Q: What surface does the binder cover on this PBS lyase HEAT-like repeat protein from Methanomicrobiales?

Target: MQNTVAALKNKGNAERWKNVIDLEKFGQPAAEFLVQALADEDRWVRYLAADALANIGATNSVDSLIALLRDPEQDVRFAAAAALGKLGDPRAIKDLQEVLRRDNGYVKVAAEEALVMISPRGESTGKGSLSH

Starting binder: MSVEEEYREILREIARARRALVRFFKEFHRAVKEGGVPNADEVLDEASARLEAAIAELDELEEAAEEYYRAVEEELRRR

Backbone model:
Amino acid sequence: MQNTVAALKNKGNAERWKNVIDLEKFGQPAAEFLVQALADEDRWVRYLAADALANIGATNSVDSLIALLRDPEQDVRFAAAAALGKLGDPRAIKDLQEVLRRDNGYVKVAAEEALVMISPRGESTGKGSLSH
Amino acid sequence: MSVEEEYREILREIARARRALVRFFKEFHRAVKEGGVPNADEVLDEASARLEAAIAELDELEEAAEEYYRAVEEELRRR
């Protein structure tokens, strides 16, 4: 894992973003490094870090992914929305709704889909809040 | 289906295709690494170049879809 982290941080390598794929394989132990990668200068590193955090189920990354919804690159905002939908944590609902207001194109679509994935089953569909 | 509804459906398909391309590349990357392929780095470099080209084609499709939608919307306003 440490060699993969070092290779990812080597900014002289244009292909370094592929190391995020290798880092993902370590699962939860890689989560802190993947969260750090969300601030990388390379949009592919940020994109793949968001995707990796969702795939490993890093629920402690939700606040960092919410912040990524404001990334300057639409690809990265797209990845953040998709990742939050996959993690399914309701903390993201308000910020995903804000994406619907601000963004256009496929990013807005991704936020719509993420909100559908996050909707609590049996709680929100019960008219009059009768489910316990 | 309205032109706006068609445009939104195209955007949904583009979003799905982007996710699928990245997922396929990640699965391919993993399989090559685990399989001990002799020229793995060259294979993966070629595959990543093809991924980037495919993503660029999806960006062009989104742009074309937006141009079409805006052109139809403008024409309707002239009536």

A: A mostly helical face, running from the target's Trp17 and Ile21 past Tyr47 and Phe78 to Tyr106 and Val109, with charged residues alongside. The binder's first helix makes most of the contacts, helped by its second. All structures and outcomes here are computed predictions, untested by experiment.

Q: Binder Leu44 grazes target Lys18, while Ile55 packs on target Trp44 and Glu62 on Tyr106. With Leu44Val, Ile55Asp and Glu62Leu, does the predicted hold differ?

A: Yes, it loosens. Val44 and Leu62 both pack against the target. Asp55 pairs with target Arg43 but approaches Asp75, a possible repulsion, though no change is isolated.

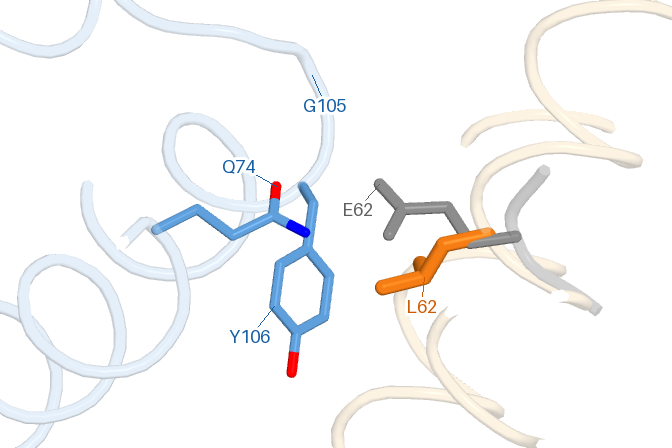
Glu62Leu near target Gln74, Gly105 and Tyr106, with the old side chain gray, the new orange and target residues blue. The close-ups each come from a single predicted structure, whose polar contacts are dashed; the description keeps to bonds found in a majority of the models.

Q: Leu11 packs on target Gly105 and Val109. Weaker or stronger with Leu11Arg?

A: Much weaker, by prediction. The binder shifts pose and Arg11 has no steady partner. This nonpolar spot probably cannot accommodate a long, charged side chain.

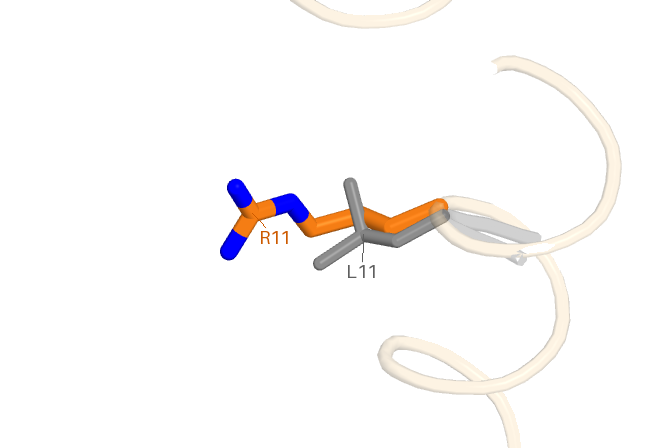
Leu11Arg, with the old binder laid onto the new pose and no target residue near enough to draw.

Q: His29 packs on target Ile21 and hydrogen-bonds to Asp22. Does His29Arg make a stronger partner than the parent, the best design so far?

A: No, a weaker one in the model. Arg29 forms a salt bridge with Asp22, but repulsion from nearby target Lys18 may outweigh it.

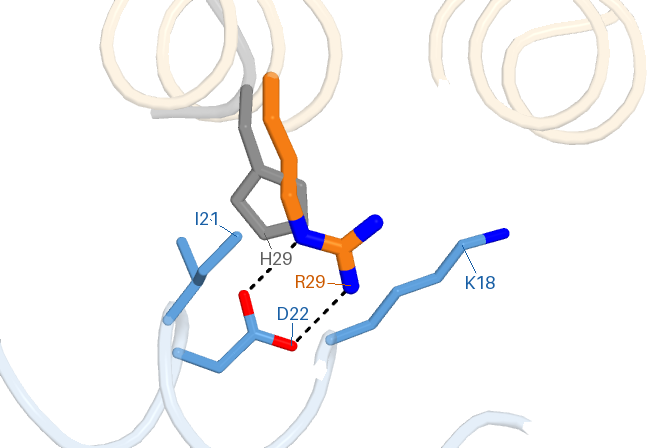
His29Arg near target Lys18, Ile21 and Asp22.

Q: Arg8 pairs with target Glu112 and sits near Lys108. Does Arg8Phe alter the hold?

A: Yes, it is predicted to hold better, and becomes the parent. Phe8 only brushes Lys108 and Val109, so the gain probably comes from relieving repulsion while binder Arg12 takes over Glu112.

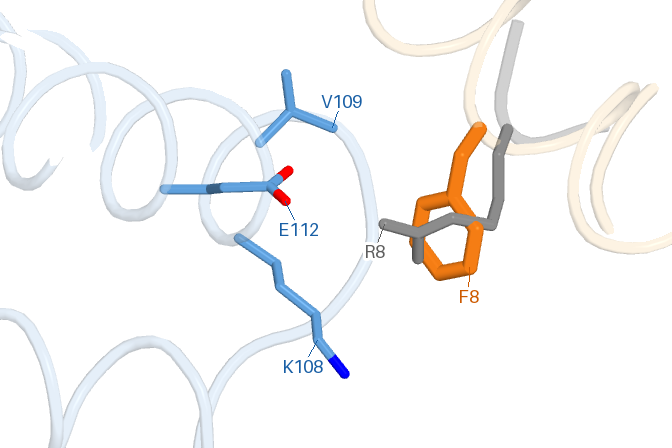
Arg8Phe near target Lys108, Val109 and Glu112.

Q: Leu44 grazes target Lys18, Ser48 contacts Glu15 and Trp17, and Glu62 packs on Tyr106 and bonds to its backbone. Weaker or stronger with Leu44Ile, Ser48Gly and Glu62Asp?

A: Weaker, as computed. Ile44 packs on Lys18, but the hydrogen bonds from positions 48 and 62 disappear, which may explain it.

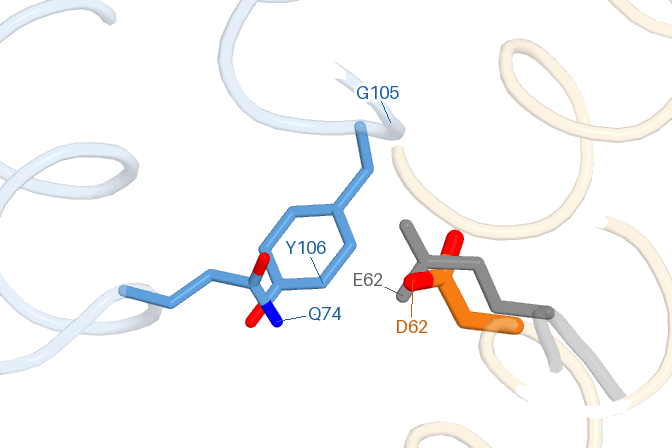
Glu62Asp near target Gln74, Gly105 and Tyr106.

Q: Arg18 bonds to target Asp75 and Tyr106, Arg19 pairs with Glu113, and both pack on Phe78. Ile55 skims Trp44. Do Arg18Phe, Arg19Lys and Ile55His make a stronger partner?

A: No, a far weaker one is predicted. Lys19 keeps its contacts and His55 bonds to Asp75. Phe18 still packs but loses both polar links, making it a plausible cause.

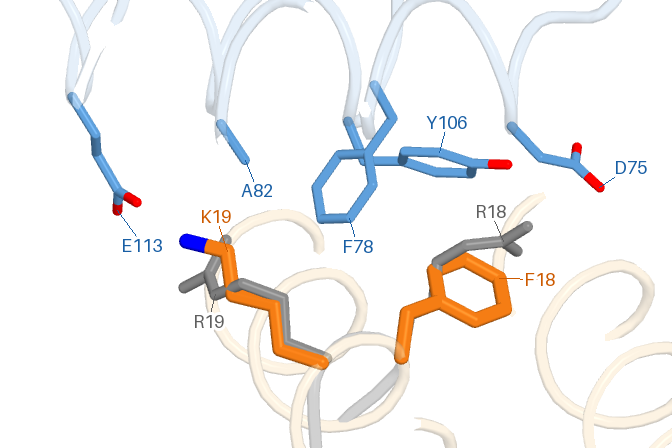
Arg18Phe and Arg19Lys near target Asp75, Phe78, Tyr106 and Glu113.

Q: Arg12 contacts target Val109 and Glu112; His29 contacts Lys18, Ile21 and Asp22; Ala56 has no steady partner. Do Arg12Glu, His29Asn and Ala56Gly affect the hold?

A: Yes, the modelled hold falls sharply. Glu12 trades a salt bridge for a like charge near target Glu113, Asn29 hardly reaches its partners, and glycine may destabilize the helix. All could contribute.

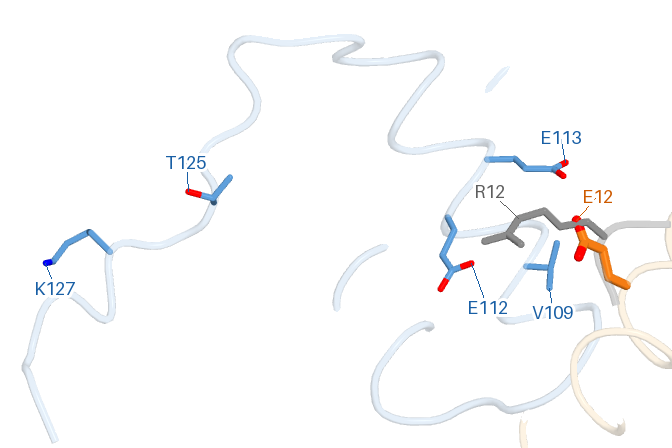
Arg12Glu near target Val109, Glu112 and Glu113.

Q: Phe8 brushes target Lys108 and Val109, Arg12 pairs with Glu112, and Glu62 bonds to Tyr106. Weaker or stronger with Phe8Leu, Arg12Lys and Glu62Lys?

A: Far weaker, by prediction. The model finds no reliable placement for the binder, so contacts cannot explain why.

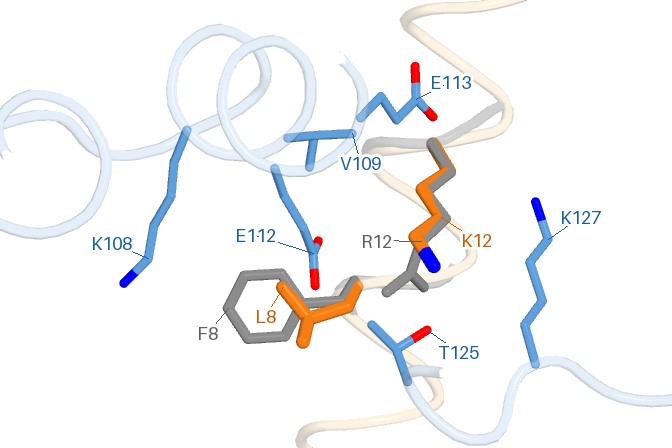
Arg12Lys and Phe8Leu laid onto the parent's pose, near target Lys108, Val109 and Glu112.

Q: His29 bonds to target Asp22, Glu62 bonds to Tyr106, and Glu73 lies off the interface. Do His29Tyr, Glu62Asp and Glu73Val give a stronger partner?

A: Yes, a stronger one is expected, and all three carry forward. Tyr29 keeps the hydrogen bond and packs across target Trp17, Lys18, Ile21 and Asp22. Asp62 retains its contacts and Val73 makes none, so tyrosine is the likeliest contributor, though it is not isolated.

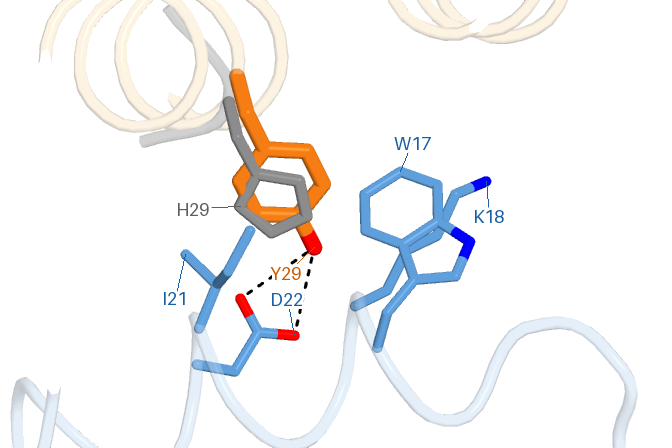
His29Tyr near target Trp17, Lys18, Ile21 and Asp22.

Q: Ser48 now just grazes target Trp17. Does Ser48Gly alone shift the hold?

A: Not really; the prediction is about the same, and the parent stays. Gly48 loses a contact that apparently matters little.

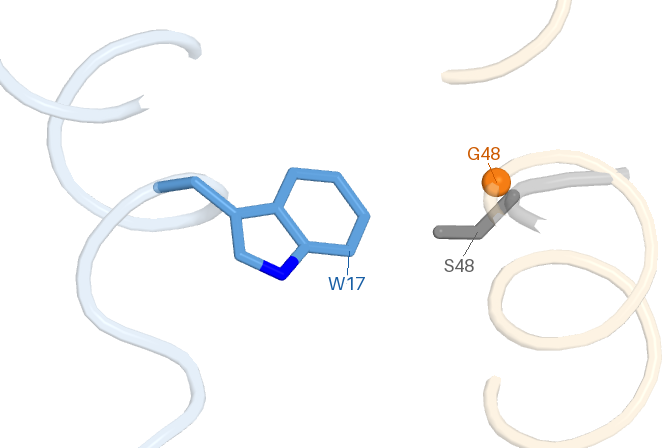
Ser48Gly near target Trp17.

Q: Arg12 pairs with target Glu112, Tyr29 bonds to Asp22, and Ser48 skims Trp17. Weaker or stronger with Arg12Met, Tyr29Phe and Ser48Gln?

A: Weaker, in the model. Met12 and Phe29 keep their packing, and Gln48 packs on target Trp17 and Trp44. That seemingly cannot repay the lost salt bridge and hydrogen bond.

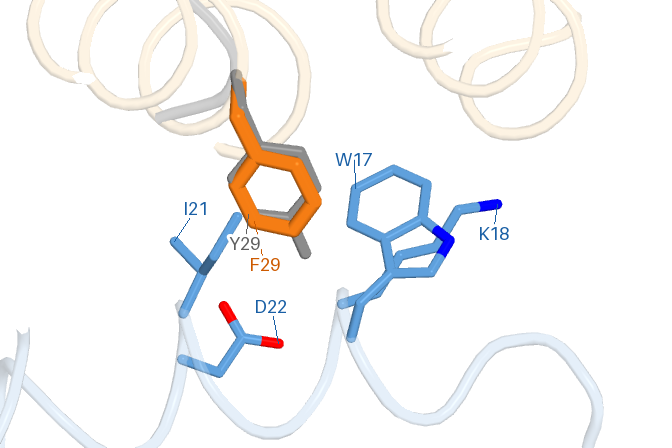
Tyr29Phe near target Trp17, Lys18, Ile21 and Asp22.

Q: Arg19 packs on target Phe78 and pairs with Glu113. Is Arg19Lys alone a stronger partner?

A: No, a roughly equivalent one as computed, so it is not kept. Lysine does both jobs, which suggests its earlier setback came from Arg18Phe or Ile55His.

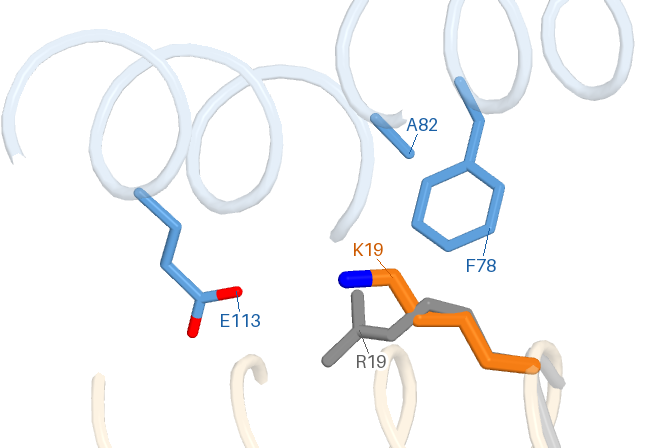
Arg19Lys near target Phe78, Ala82 and Glu113.

Q: Leu11 packs on target Gly105 and Val109, while Gly35 and Ala71 lack steady contacts. Do Leu11Ala, Gly35Gln and Ala71Glu move the hold?

A: Not really; it is predicted to be similar, and the parent stands. Ala11 touches only Gly105 and the other two remain off the interface, so leucine's bulk seems dispensable.

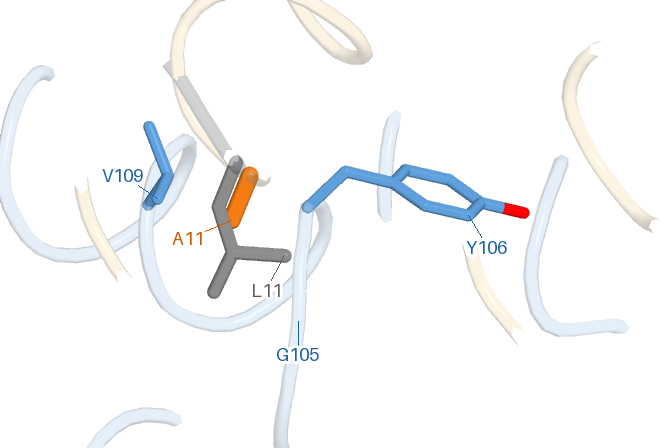
Leu11Ala near target Gly105, Tyr106 and Val109.

Q: Phe8 packs on target Lys108, Leu11 on Gly105 and Val109, and Leu44 has no steady partner. Weaker or stronger with Phe8Met, Leu11Ala and Leu44Ile?

A: Stronger, by prediction, making this the parent. Met8 stays on Lys108, Ala11 stays on Gly105, and Ile44 brushes Trp17 and Lys18. Binder Tyr7 now bonds to the Gly105 backbone, and Ala15 adds packing on Tyr106 and Val109. Slimmer side chains may let the helix settle closer, but no single change earns the credit.

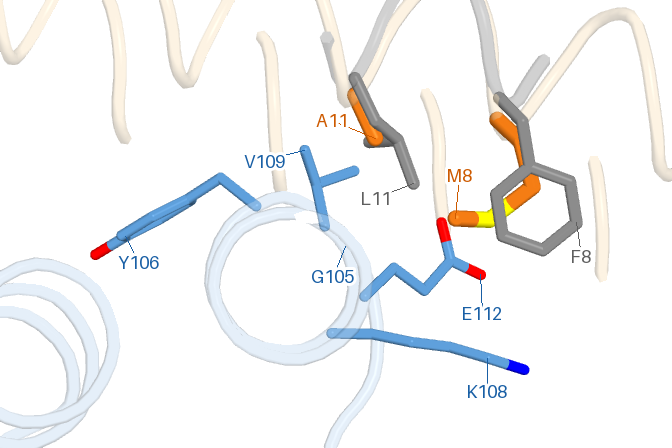
Leu11Ala and Phe8Met near target Gly105, Tyr106, Lys108 and Val109.

Q: Tyr29 covers target Trp17, Lys18, Ile21 and Asp22. Does Tyr29Thr make a stronger partner?

A: No, a weaker one is predicted. Thr29 merely grazes Ile21, and is probably too short to span the patch or bond to Asp22.

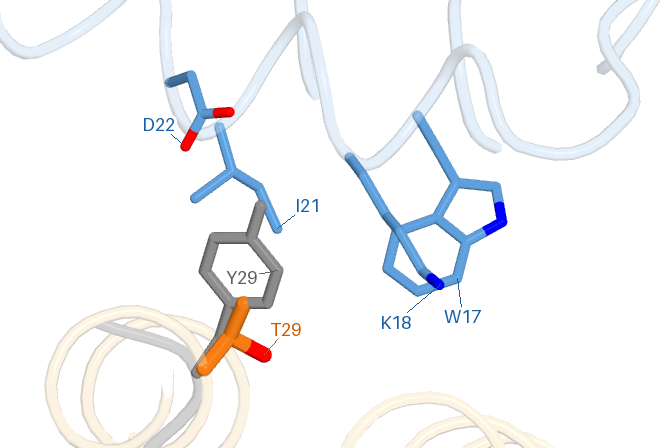
Tyr29Thr near target Trp17, Lys18, Ile21 and Asp22.

Q: Met8 packs on target Lys108, Ala11 on Gly105 and Val22 on Tyr47. Do Met8Glu, Ala11Ile and Val22Phe alter the hold?

A: Yes, the computed hold weakens. Ile11 and Phe22 add packing, but Glu8 finds no steady partner, and the bonds from binder Tyr7 and Arg12 vanish. Extra bulk may lift the helix.

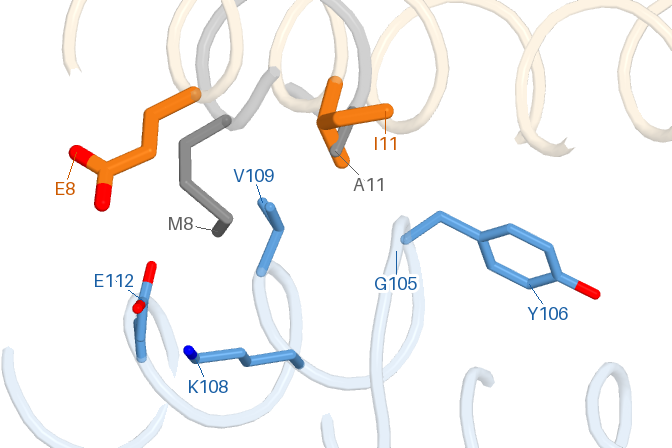
Ala11Ile and Met8Glu near target Gly105, Tyr106, Lys108 and Val109.

Q: Ala15 packs on target Phe78, Tyr106 and Val109, Phe25 packs on Trp17, and Ile55 skims Asp75. Weaker or stronger with Ala15Val, Phe25His and Ile55Val?

A: Much weaker, as modelled. Val15 and His25 keep their partners and Val55 packs on Trp44, yet binder Tyr7, Ile14 and Arg18 each lose a contact. Crowding by Val15 is one possible reason.

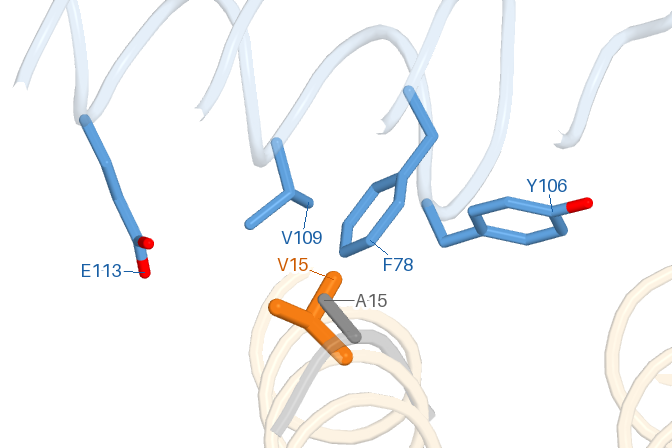
Ala15Val near target Phe78, Tyr106, Val109 and Glu113.

Q: Ala15 sits in that same cluster, Glu66 bonds to target Asn104, and Arg70 grazes it. Do Ala15Gln, Glu66Leu and Arg70His give a stronger partner?

A: No, a far weaker one is expected. Gln15 reaches target Ala110 and bonds to Glu113 but leaves Tyr106, and binder Arg18 again loses Phe78. Leu66 only packs on Asn104, and His70 loses touch. Crowding again fits, though the lost Asn104 bond may also matter.

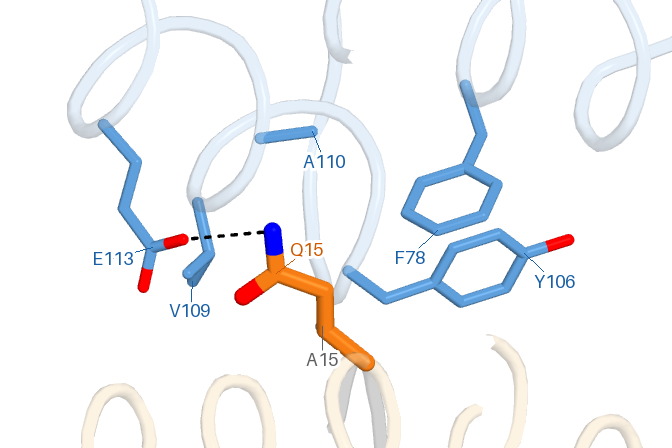
Ala15Gln near target Phe78, Tyr106, Val109, Ala110 and Glu113.

Q: Which design is best overall?

A: The one carrying Arg8Met, Leu11Ala, His29Tyr, Leu44Ile, Glu62Asp and Glu73Val relative to the start. It is predicted to bind far better, with a confidently modelled interface.

Final binder: MSVEEEYMEIAREIARARRALVRFFKEFYRAVKEGGVPNADEVIDEASARLEAAIAELDELDEAAEEYYRAVVEELRRR

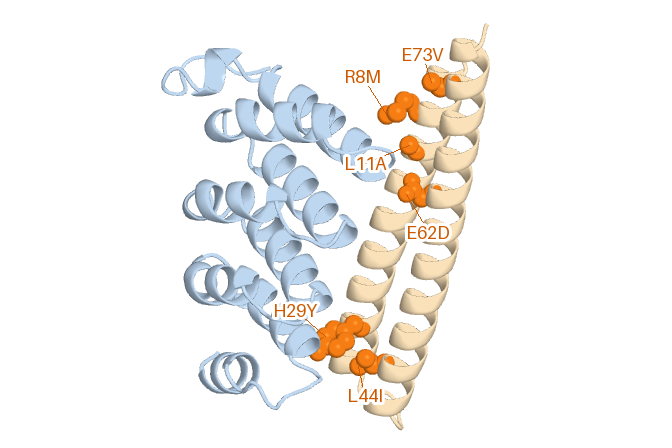
The final complex, with the target pale blue, the binder pale orange and side chains that differ from the start as orange spheres.

Q: What does this target want from a binder?

A: The predictions favor a first helix lying close against target Phe78, Gly105, Tyr106 and Val109, with small residues at binder positions 11 and 15 and an uncharged one at 8. They favor positive side chains facing the target's acids: Arg12 at Glu112, Arg18 at Asp75, and arginine or lysine at 19 for Glu113. At the other end, Tyr29 supplies both broad packing and a hydrogen bond to target Asp22. Binder Val22, Phe25 and Lys26 fill out the interface, though none is varied alone.

The predictions disfavor arginine at 8, 11 or 29 and short side chains at 29. Less certainly, because these changes come in groups, they disfavor enlarging Ala15 or giving up the salt bridges at 12 and 18 for packing alone.